User: The target is a bacterial ACT domain-containing protein.

Target sequence: MDTIRKVEYFSIVVPDRPGQTFKVLQTLVSAGINLIACNGFPRGRRAQIDVVPDDARRFNSAVKKAGLAFEPKKSGFLIQGEDRPGALAGHLDKLATADINVTAIEALTPGGGRWAAILWVKSADVQRAGRALRAKAK

Starting minibinder sequence: SKKYMSLISVESKDPKKAEKAKELLRKAGFEVGIPQLLTQEDLAEIVRILSQFPELSFSLIQVSNS

Model: Every structure and outcome here comes from computational prediction, with no confirmation by experiment.

User: What does methionine in place of the binder's Ser57 do?

Model: The prediction is essentially unchanged. Serine, on the third strand, already rests against the target's Phe41. Methionine also reaches the neighbouring Pro42, to no evident benefit, so the starting design remains the reference.

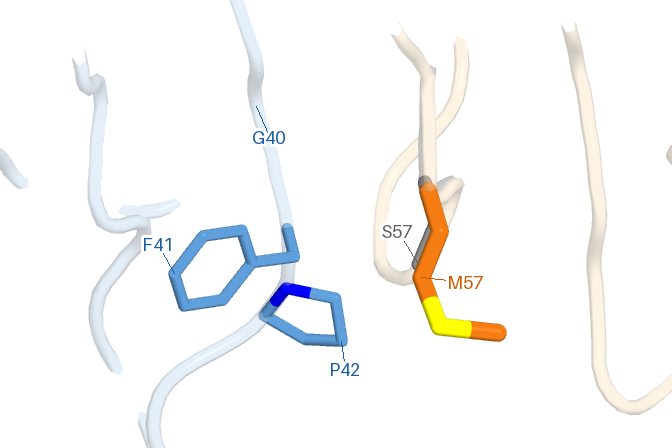
Methionine (orange) in place of Ser57 (gray), with the target's Gly40, Phe41 and Pro42 in blue. Only one of the repeated predictions is pictured each time, with dashes for its possible hydrogen bonds; the text follows the consensus of the predictions, so the two can differ.

User: And leucine in place of Met5, on the first strand?

Model: Again there is no real predicted change. Either hydrophobic side chain lies against the target's Pro110, and the swap is not kept.

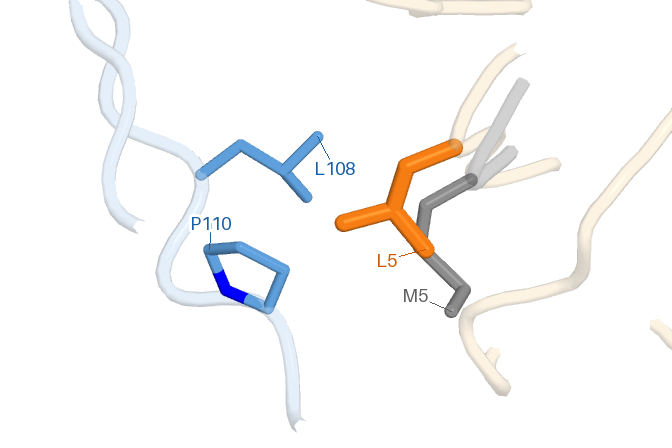
Leucine in place of Met5, with the target's Leu108 and Pro110.

User: What about proline in place of Leu60 and serine in place of Val63?

Model: That is a large predicted loss, and both are dropped. In the reference, Leu60 makes a backbone hydrogen bond with the target's Cys38, while Val63 touches the target's Leu108 and Pro110. The candidate cannot be placed reliably on the target. Proline lacks an amide hydrogen and may disrupt the strand pairing, though neither swap is tested alone.

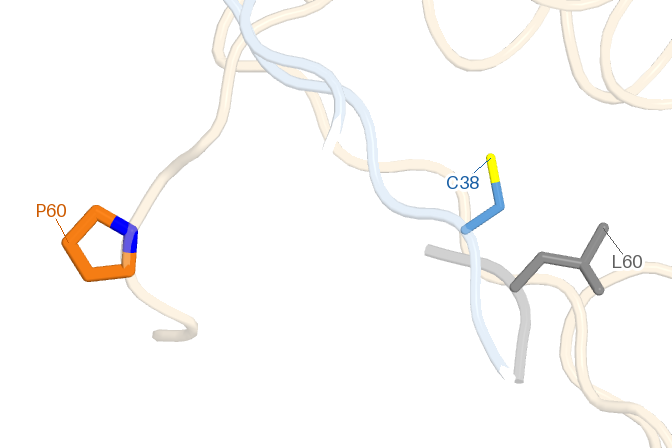
Proline in place of Leu60, overlaid on the reference pose beside the target's Cys38.

User: How does proline in place of Ser64 fare?

Model: It gives a predicted gain and becomes the reference. This loop serine only grazes the target's Gln80 and Pro110, and proline makes no lasting contact, so it may help by stiffening the loop. Elsewhere, the binder's Tyr4 gains a hydrogen bond to the target's Asn34.

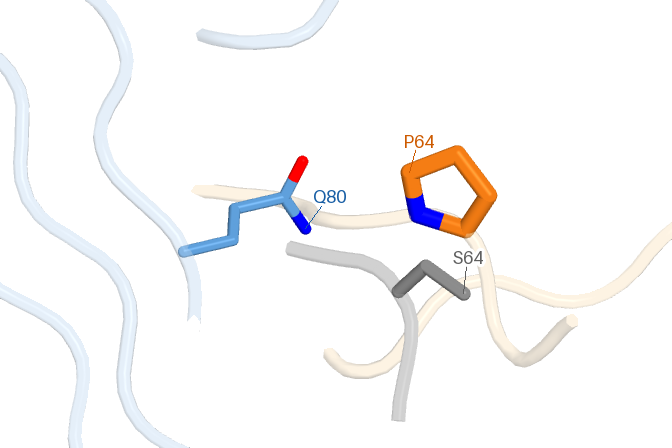
Proline in place of Ser64, with the target's Gln80.

User: What comes of arginine in place of Tyr4 and phenylalanine in place of Ser6?

Model: A large predicted gain, and both carry forward. On the first strand, position 4 trades its contact with the target's Asn34 for a salt bridge to the target's Asp54. Phe6 settles against the target's Ile36, where serine had no stable partner. Charge pairing and hydrophobic burial could each contribute.

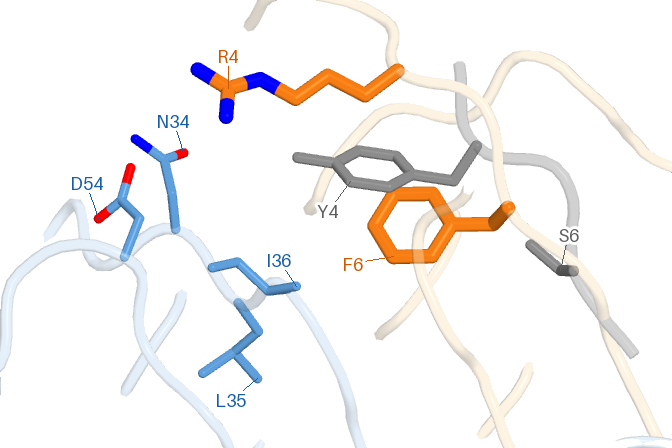
Arginine in place of Tyr4 and phenylalanine in place of Ser6, with the target's Asn34, Ile36 and Asp54.

User: And aspartate in place of Ser51, with phenylalanine in place of Leu60?

Model: Together they bring a predicted gain and form the new reference. Ser51, on the second helix, hydrogen bonds to the backbone of the target's Gly19. Aspartate bonds to the target's backbone from Gly19 through Phe22, and to its Thr21 side chain. A target helix begins there, and its exposed amide groups should suit a negative charge.

Phe60 keeps the backbone bond to the target's Cys38 and extends to the target's Leu25, Leu35 and Ala37, a hydrophobic patch fit for a ring. The credit cannot be divided between the swaps.

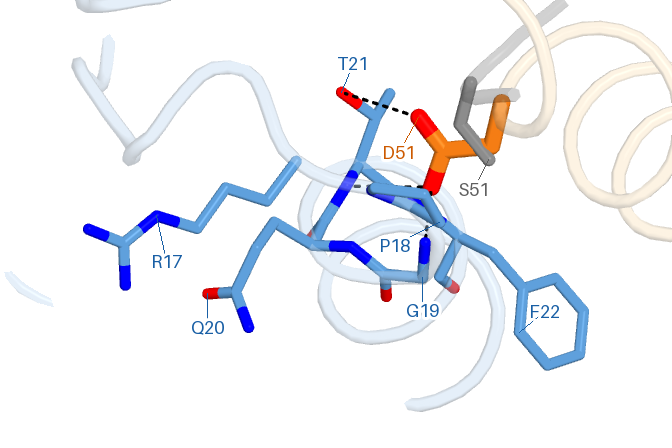
Aspartate in place of Ser51, with the target's Arg17 through Phe22.

User: What about phenylalanine in place of Val47 and histidine in place of Val63?

Model: The predicted loss is large, so neither stays. Val47 fits against Thr21, Phe22 and Leu25 on the target's helix. Phenylalanine loses the first of these, and the binder's Phe60 loses the target's Leu25, which suggests crowding. His63 meets the target's Arg114 and may share the blame.

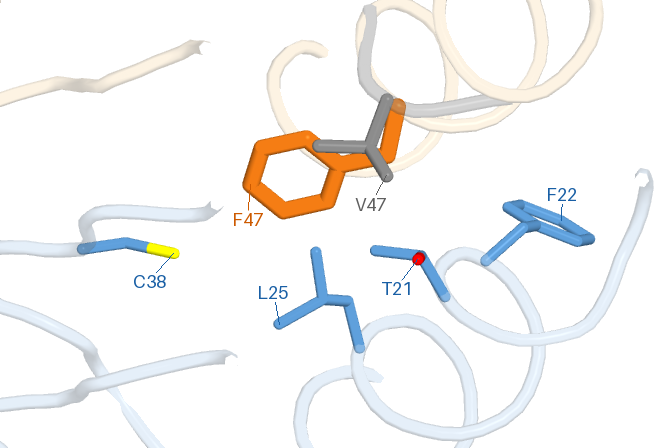
Phenylalanine in place of Val47, with the target's Thr21, Phe22 and Leu25.

User: Does glycine in place of Glu55 matter?

Model: The prediction holds level, and the reference stands. This loop residue bonds to the target's Asp16 through its own backbone, which glycine can do too.

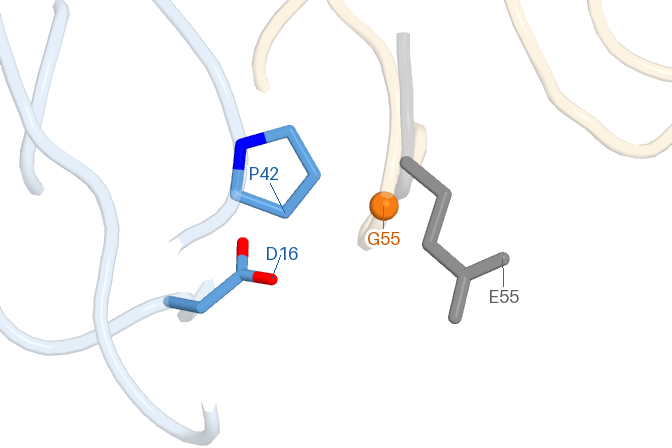
Glycine in place of Glu55, with the target's Asp16 and Pro42.

User: How about valine in place of Phe60 and glutamate in place of Ile61?

Model: This candidate shows a predicted loss and is set aside. Valine preserves the strand pairing but gives up the ring's hydrophobic contacts. Ile61 lies against the target's Leu78, Gln80 and Pro110, whereas glutamate touches the target's Ala37 and sits near its Glu106. Both lost packing and charge repulsion are plausible causes.

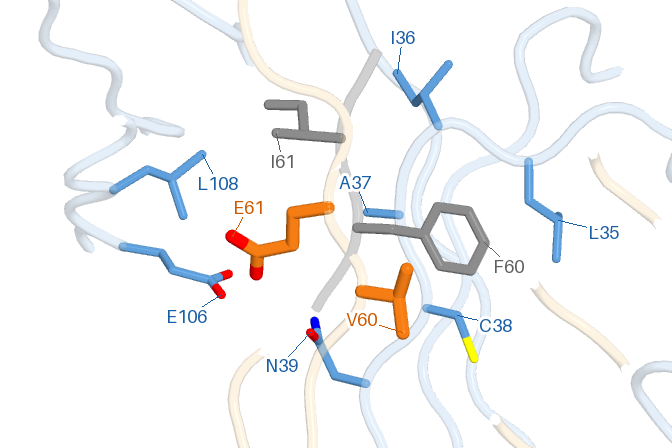
Valine in place of Phe60 and glutamate in place of Ile61, with the target's Leu35, Ala37, Cys38 and Glu106.

User: And tryptophan in place of Gln40, with leucine in place of Asp51?

Model: A large predicted loss rules the pair out. Gln40, on the second helix, hydrogen bonds to the backbone of the target's Leu35; tryptophan bonds to the target's Ile33 instead. Leucine touches only the target's Thr21, and its side chain cannot make aspartate's hydrogen bonds. Either change could be costly.

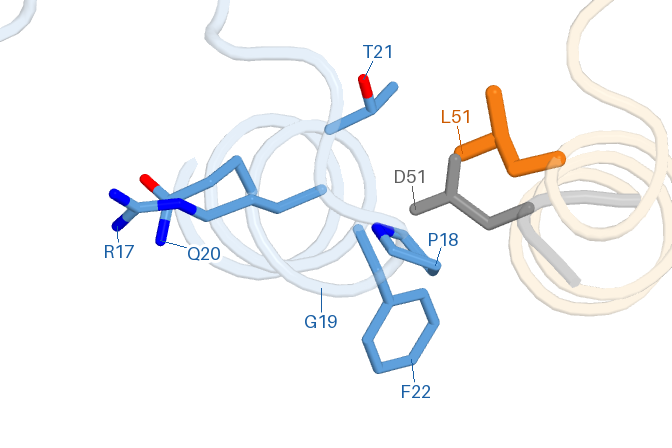
Leucine in place of Asp51, with the target's Arg17 through Phe22.

User: What happens with leucine in place of Arg48 and isoleucine in place of Leu56?

Model: Neither gain nor loss is predicted, so the reference stays. Leucine leans on the target's Phe22 as arginine does, suggesting that this contact needs no charge. Either residue at loop position 56 merely brushes the target's Gly40 to Pro42.

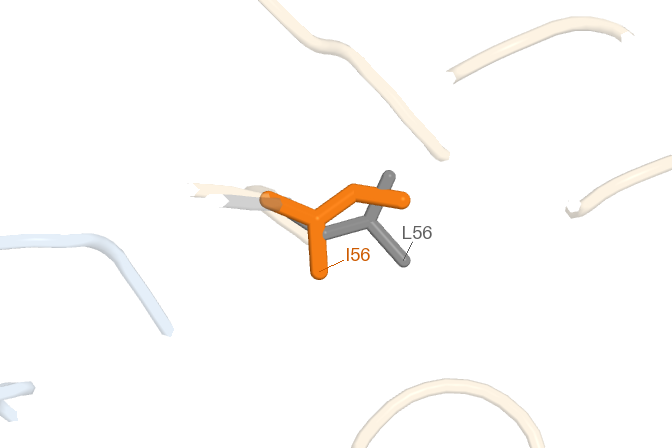
Isoleucine in place of Leu56, with no target residue near enough to draw.

User: And glutamate in place of Ile8?

Model: It causes a large predicted loss and is discarded. Ile8 hardly reaches the target's Pro110, and glutamate finds no consistent partner, so direct contacts explain little. However, the binder shifts, and its Phe6 and Leu7 lose contacts with the target. Isoleucine may support the first strand's position in a way a charged residue cannot.

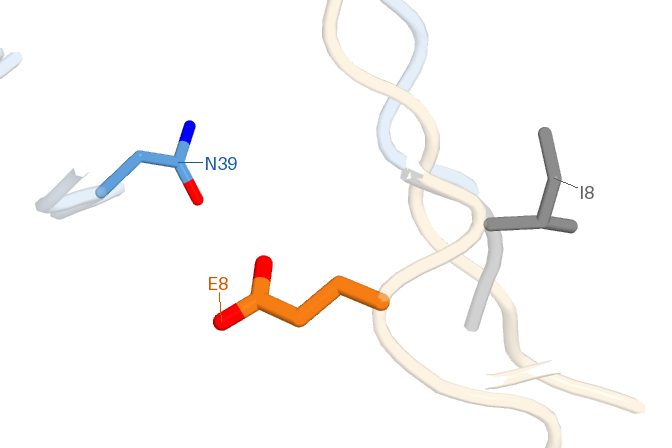
Glutamate in place of Ile8, with the reference binder overlaid on the new pose and the target's Asn39 shown.

User: What about serine in place of Gln40 and isoleucine in place of Asp51?

Model: The predicted result is a tie, leaving the reference as it is. Serine still touches the target's Val29 and hydrogen bonds to its Asn34. Isoleucine rests on the target's Gly19 and Thr21 without aspartate's hydrogen bonds. Those bonds seem dispensable here, perhaps offset by new contacts from the binder's Arg4 and Leu7.

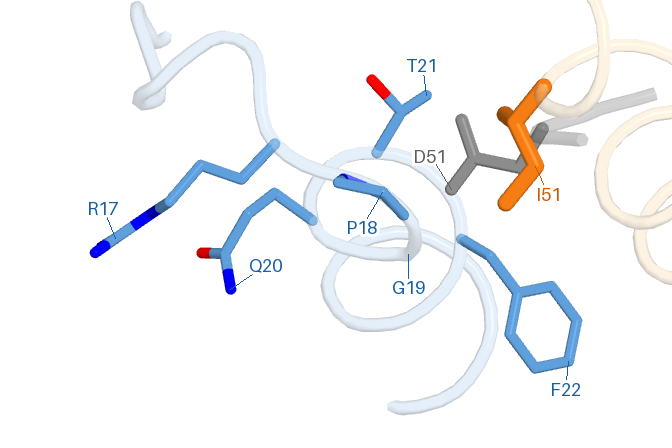
Isoleucine in place of Asp51, with the target's Arg17 through Phe22.

User: How do tyrosine in place of Asp51 and histidine in place of Ser57 do?

Model: They produce a large predicted loss and are not kept. Tyrosine retains only a contact with the target's Thr21 and may be too bulky for the start of that helix. Histidine stays on the target's Phe41 and adds hydrogen bonds to its Asn39 and Glu106, but its separate effect is unknown.

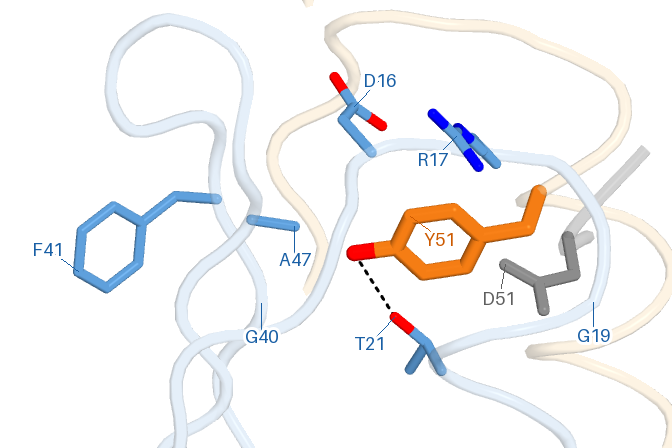
Tyrosine in place of Asp51, with the target's Gly19, Thr21 and Phe41.

User: And aspartate in place of Ser57, with arginine in place of Phe60?

Model: Here the predicted loss is large, and the reference holds. No dependable binding arrangement emerges, so only the old contacts offer clues. Arginine would bring a charge into the hydrophobic patch that the binder's Phe60 fills, and aspartate would put another beside the target's Phe41.

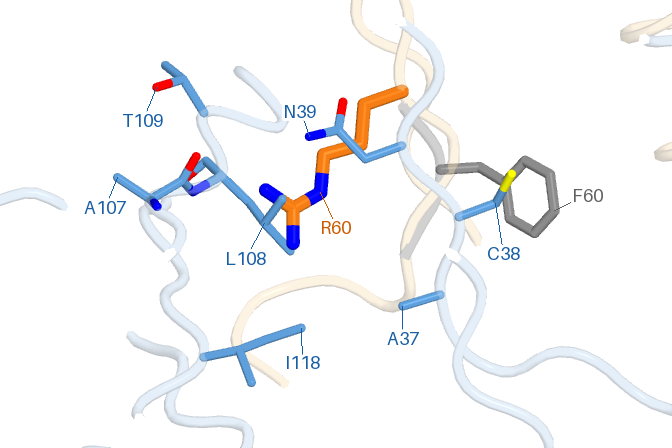
Arginine in place of Phe60, overlaid on the reference pose with the target's Ala37, Cys38 and Leu108.

User: What about tryptophan in place of both Gln40 and Ser57?

Model: The outcome is a predicted loss, so neither carries forward. Trp40 covers the target's Val29, Ile33 and Leu35 but gives up glutamine's hydrogen bond to the last of these. Trp57 touches the target's Phe41, as serine does. The added bulk apparently brings no advantage.

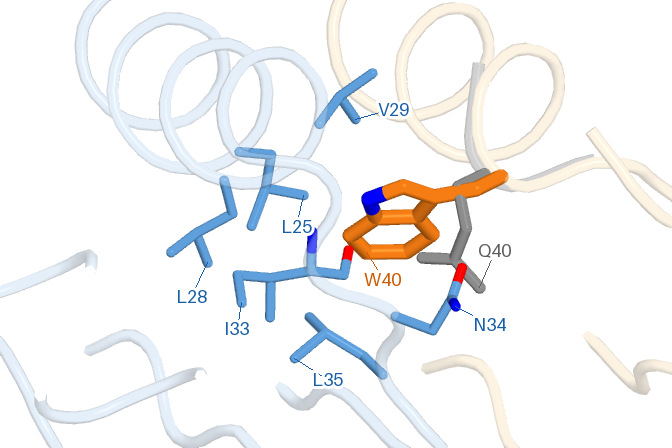
Tryptophan in place of Gln40, with the target's Val29, Ile33 and Leu35.

User: What does lysine in place of Glu55 do?

Model: It leaves the prediction about the same and is not adopted. The backbone bond to the target's Asp16 survives, and lysine adds a hydrogen bond to the backbone of the target's Gly44. Charge seems to matter little here.

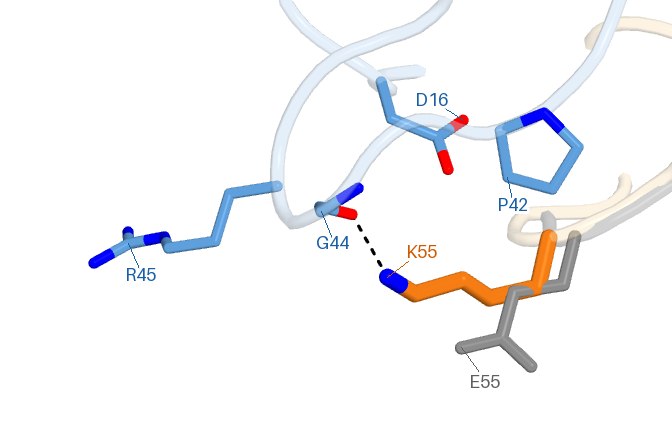
Lysine in place of Glu55, with the target's Asp16 and Gly44.

User: And methionine in place of Asp51, with isoleucine in place of Phe60?

Model: No clear change is predicted, and the reference remains. Methionine exchanges aspartate's hydrogen bonds for contact with the target's Thr21 and Ala47, while isoleucine keeps only the backbone bond to the target's Cys38. The binder shifts, bringing its Leu7 and Ser9 against the target's Leu108, which may compensate.

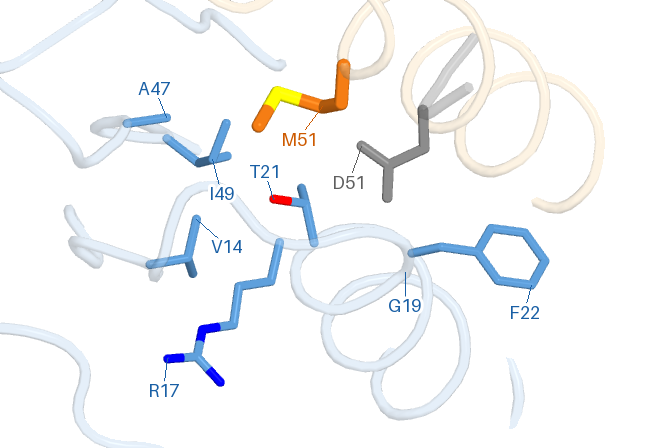
Methionine in place of Asp51, with the target's Gly19, Thr21 and Ala47.

User: How about tryptophan in place of Gln40 and methionine in place of Glu55?

Model: That makes a predicted loss, and both are dropped. Tryptophan again lacks the bond to the target's Leu35, and the binder's Phe6 leaves the target's Ile36. Methionine keeps the backbone bond to the target's Asp16 and touches its Pro42. Since position 55 tolerates other swaps, tryptophan is the likelier cause.

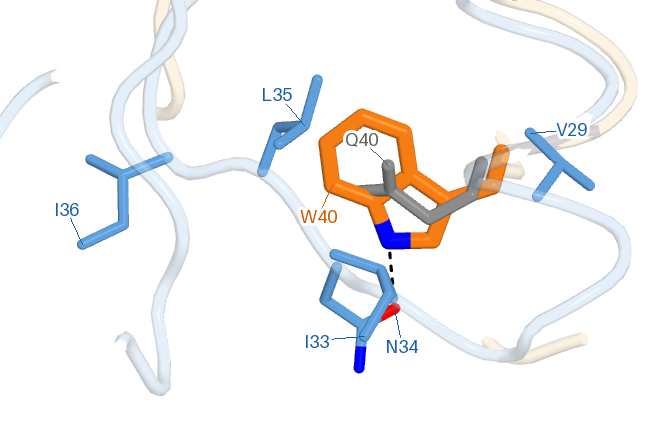
Tryptophan in place of Gln40, with the target's Val29, Asn34, Leu35 and Ile36.

User: Which candidate is best overall, and what does this target want?

Model: The best is the standing reference, a large predicted gain over the start with a confidently modelled interface. It carries Arg4, Phe6, Asp51, Phe60 and Pro64.

Its sequence: SKKRMFLISVESKDPKKAEKAKELLRKAGFEVGIPQLLTQEDLAEIVRILDQFPELSFSFIQVPNS

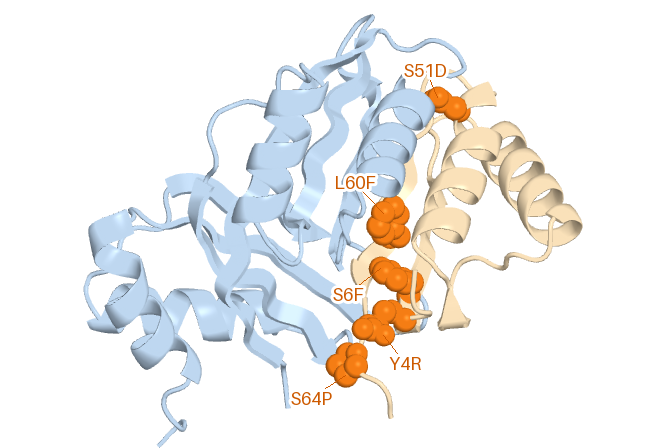
The whole complex, with the target in pale blue, the binder in pale orange and side chains changed from the start as orange spheres.

The predictions favor a binder strand whose residues 58, 60 and 62 pair with the backbone of the target's Gly40, Cys38 and Ile36. Hydrophobic side chains surround that pairing: the binder's Phe58, Phe60 and Ile61, with Phe6 and Leu7 on the first strand and Ile8 probably in support.

On the binder's helix, they favor a modest polar residue at 40, compact valine at 47, and aspartate at 51 to cap the target's helix, although isoleucine or methionine at 51 ties in particular pairings. Proline is preferred at loop position 64, while position 55 is permissive.

Glutamate at binder position 8 is the clearest thing to avoid. Paired swaps also argue against proline or arginine at 60, a negative charge at 61, and bulky aromatic rings at 40, 47 and 51.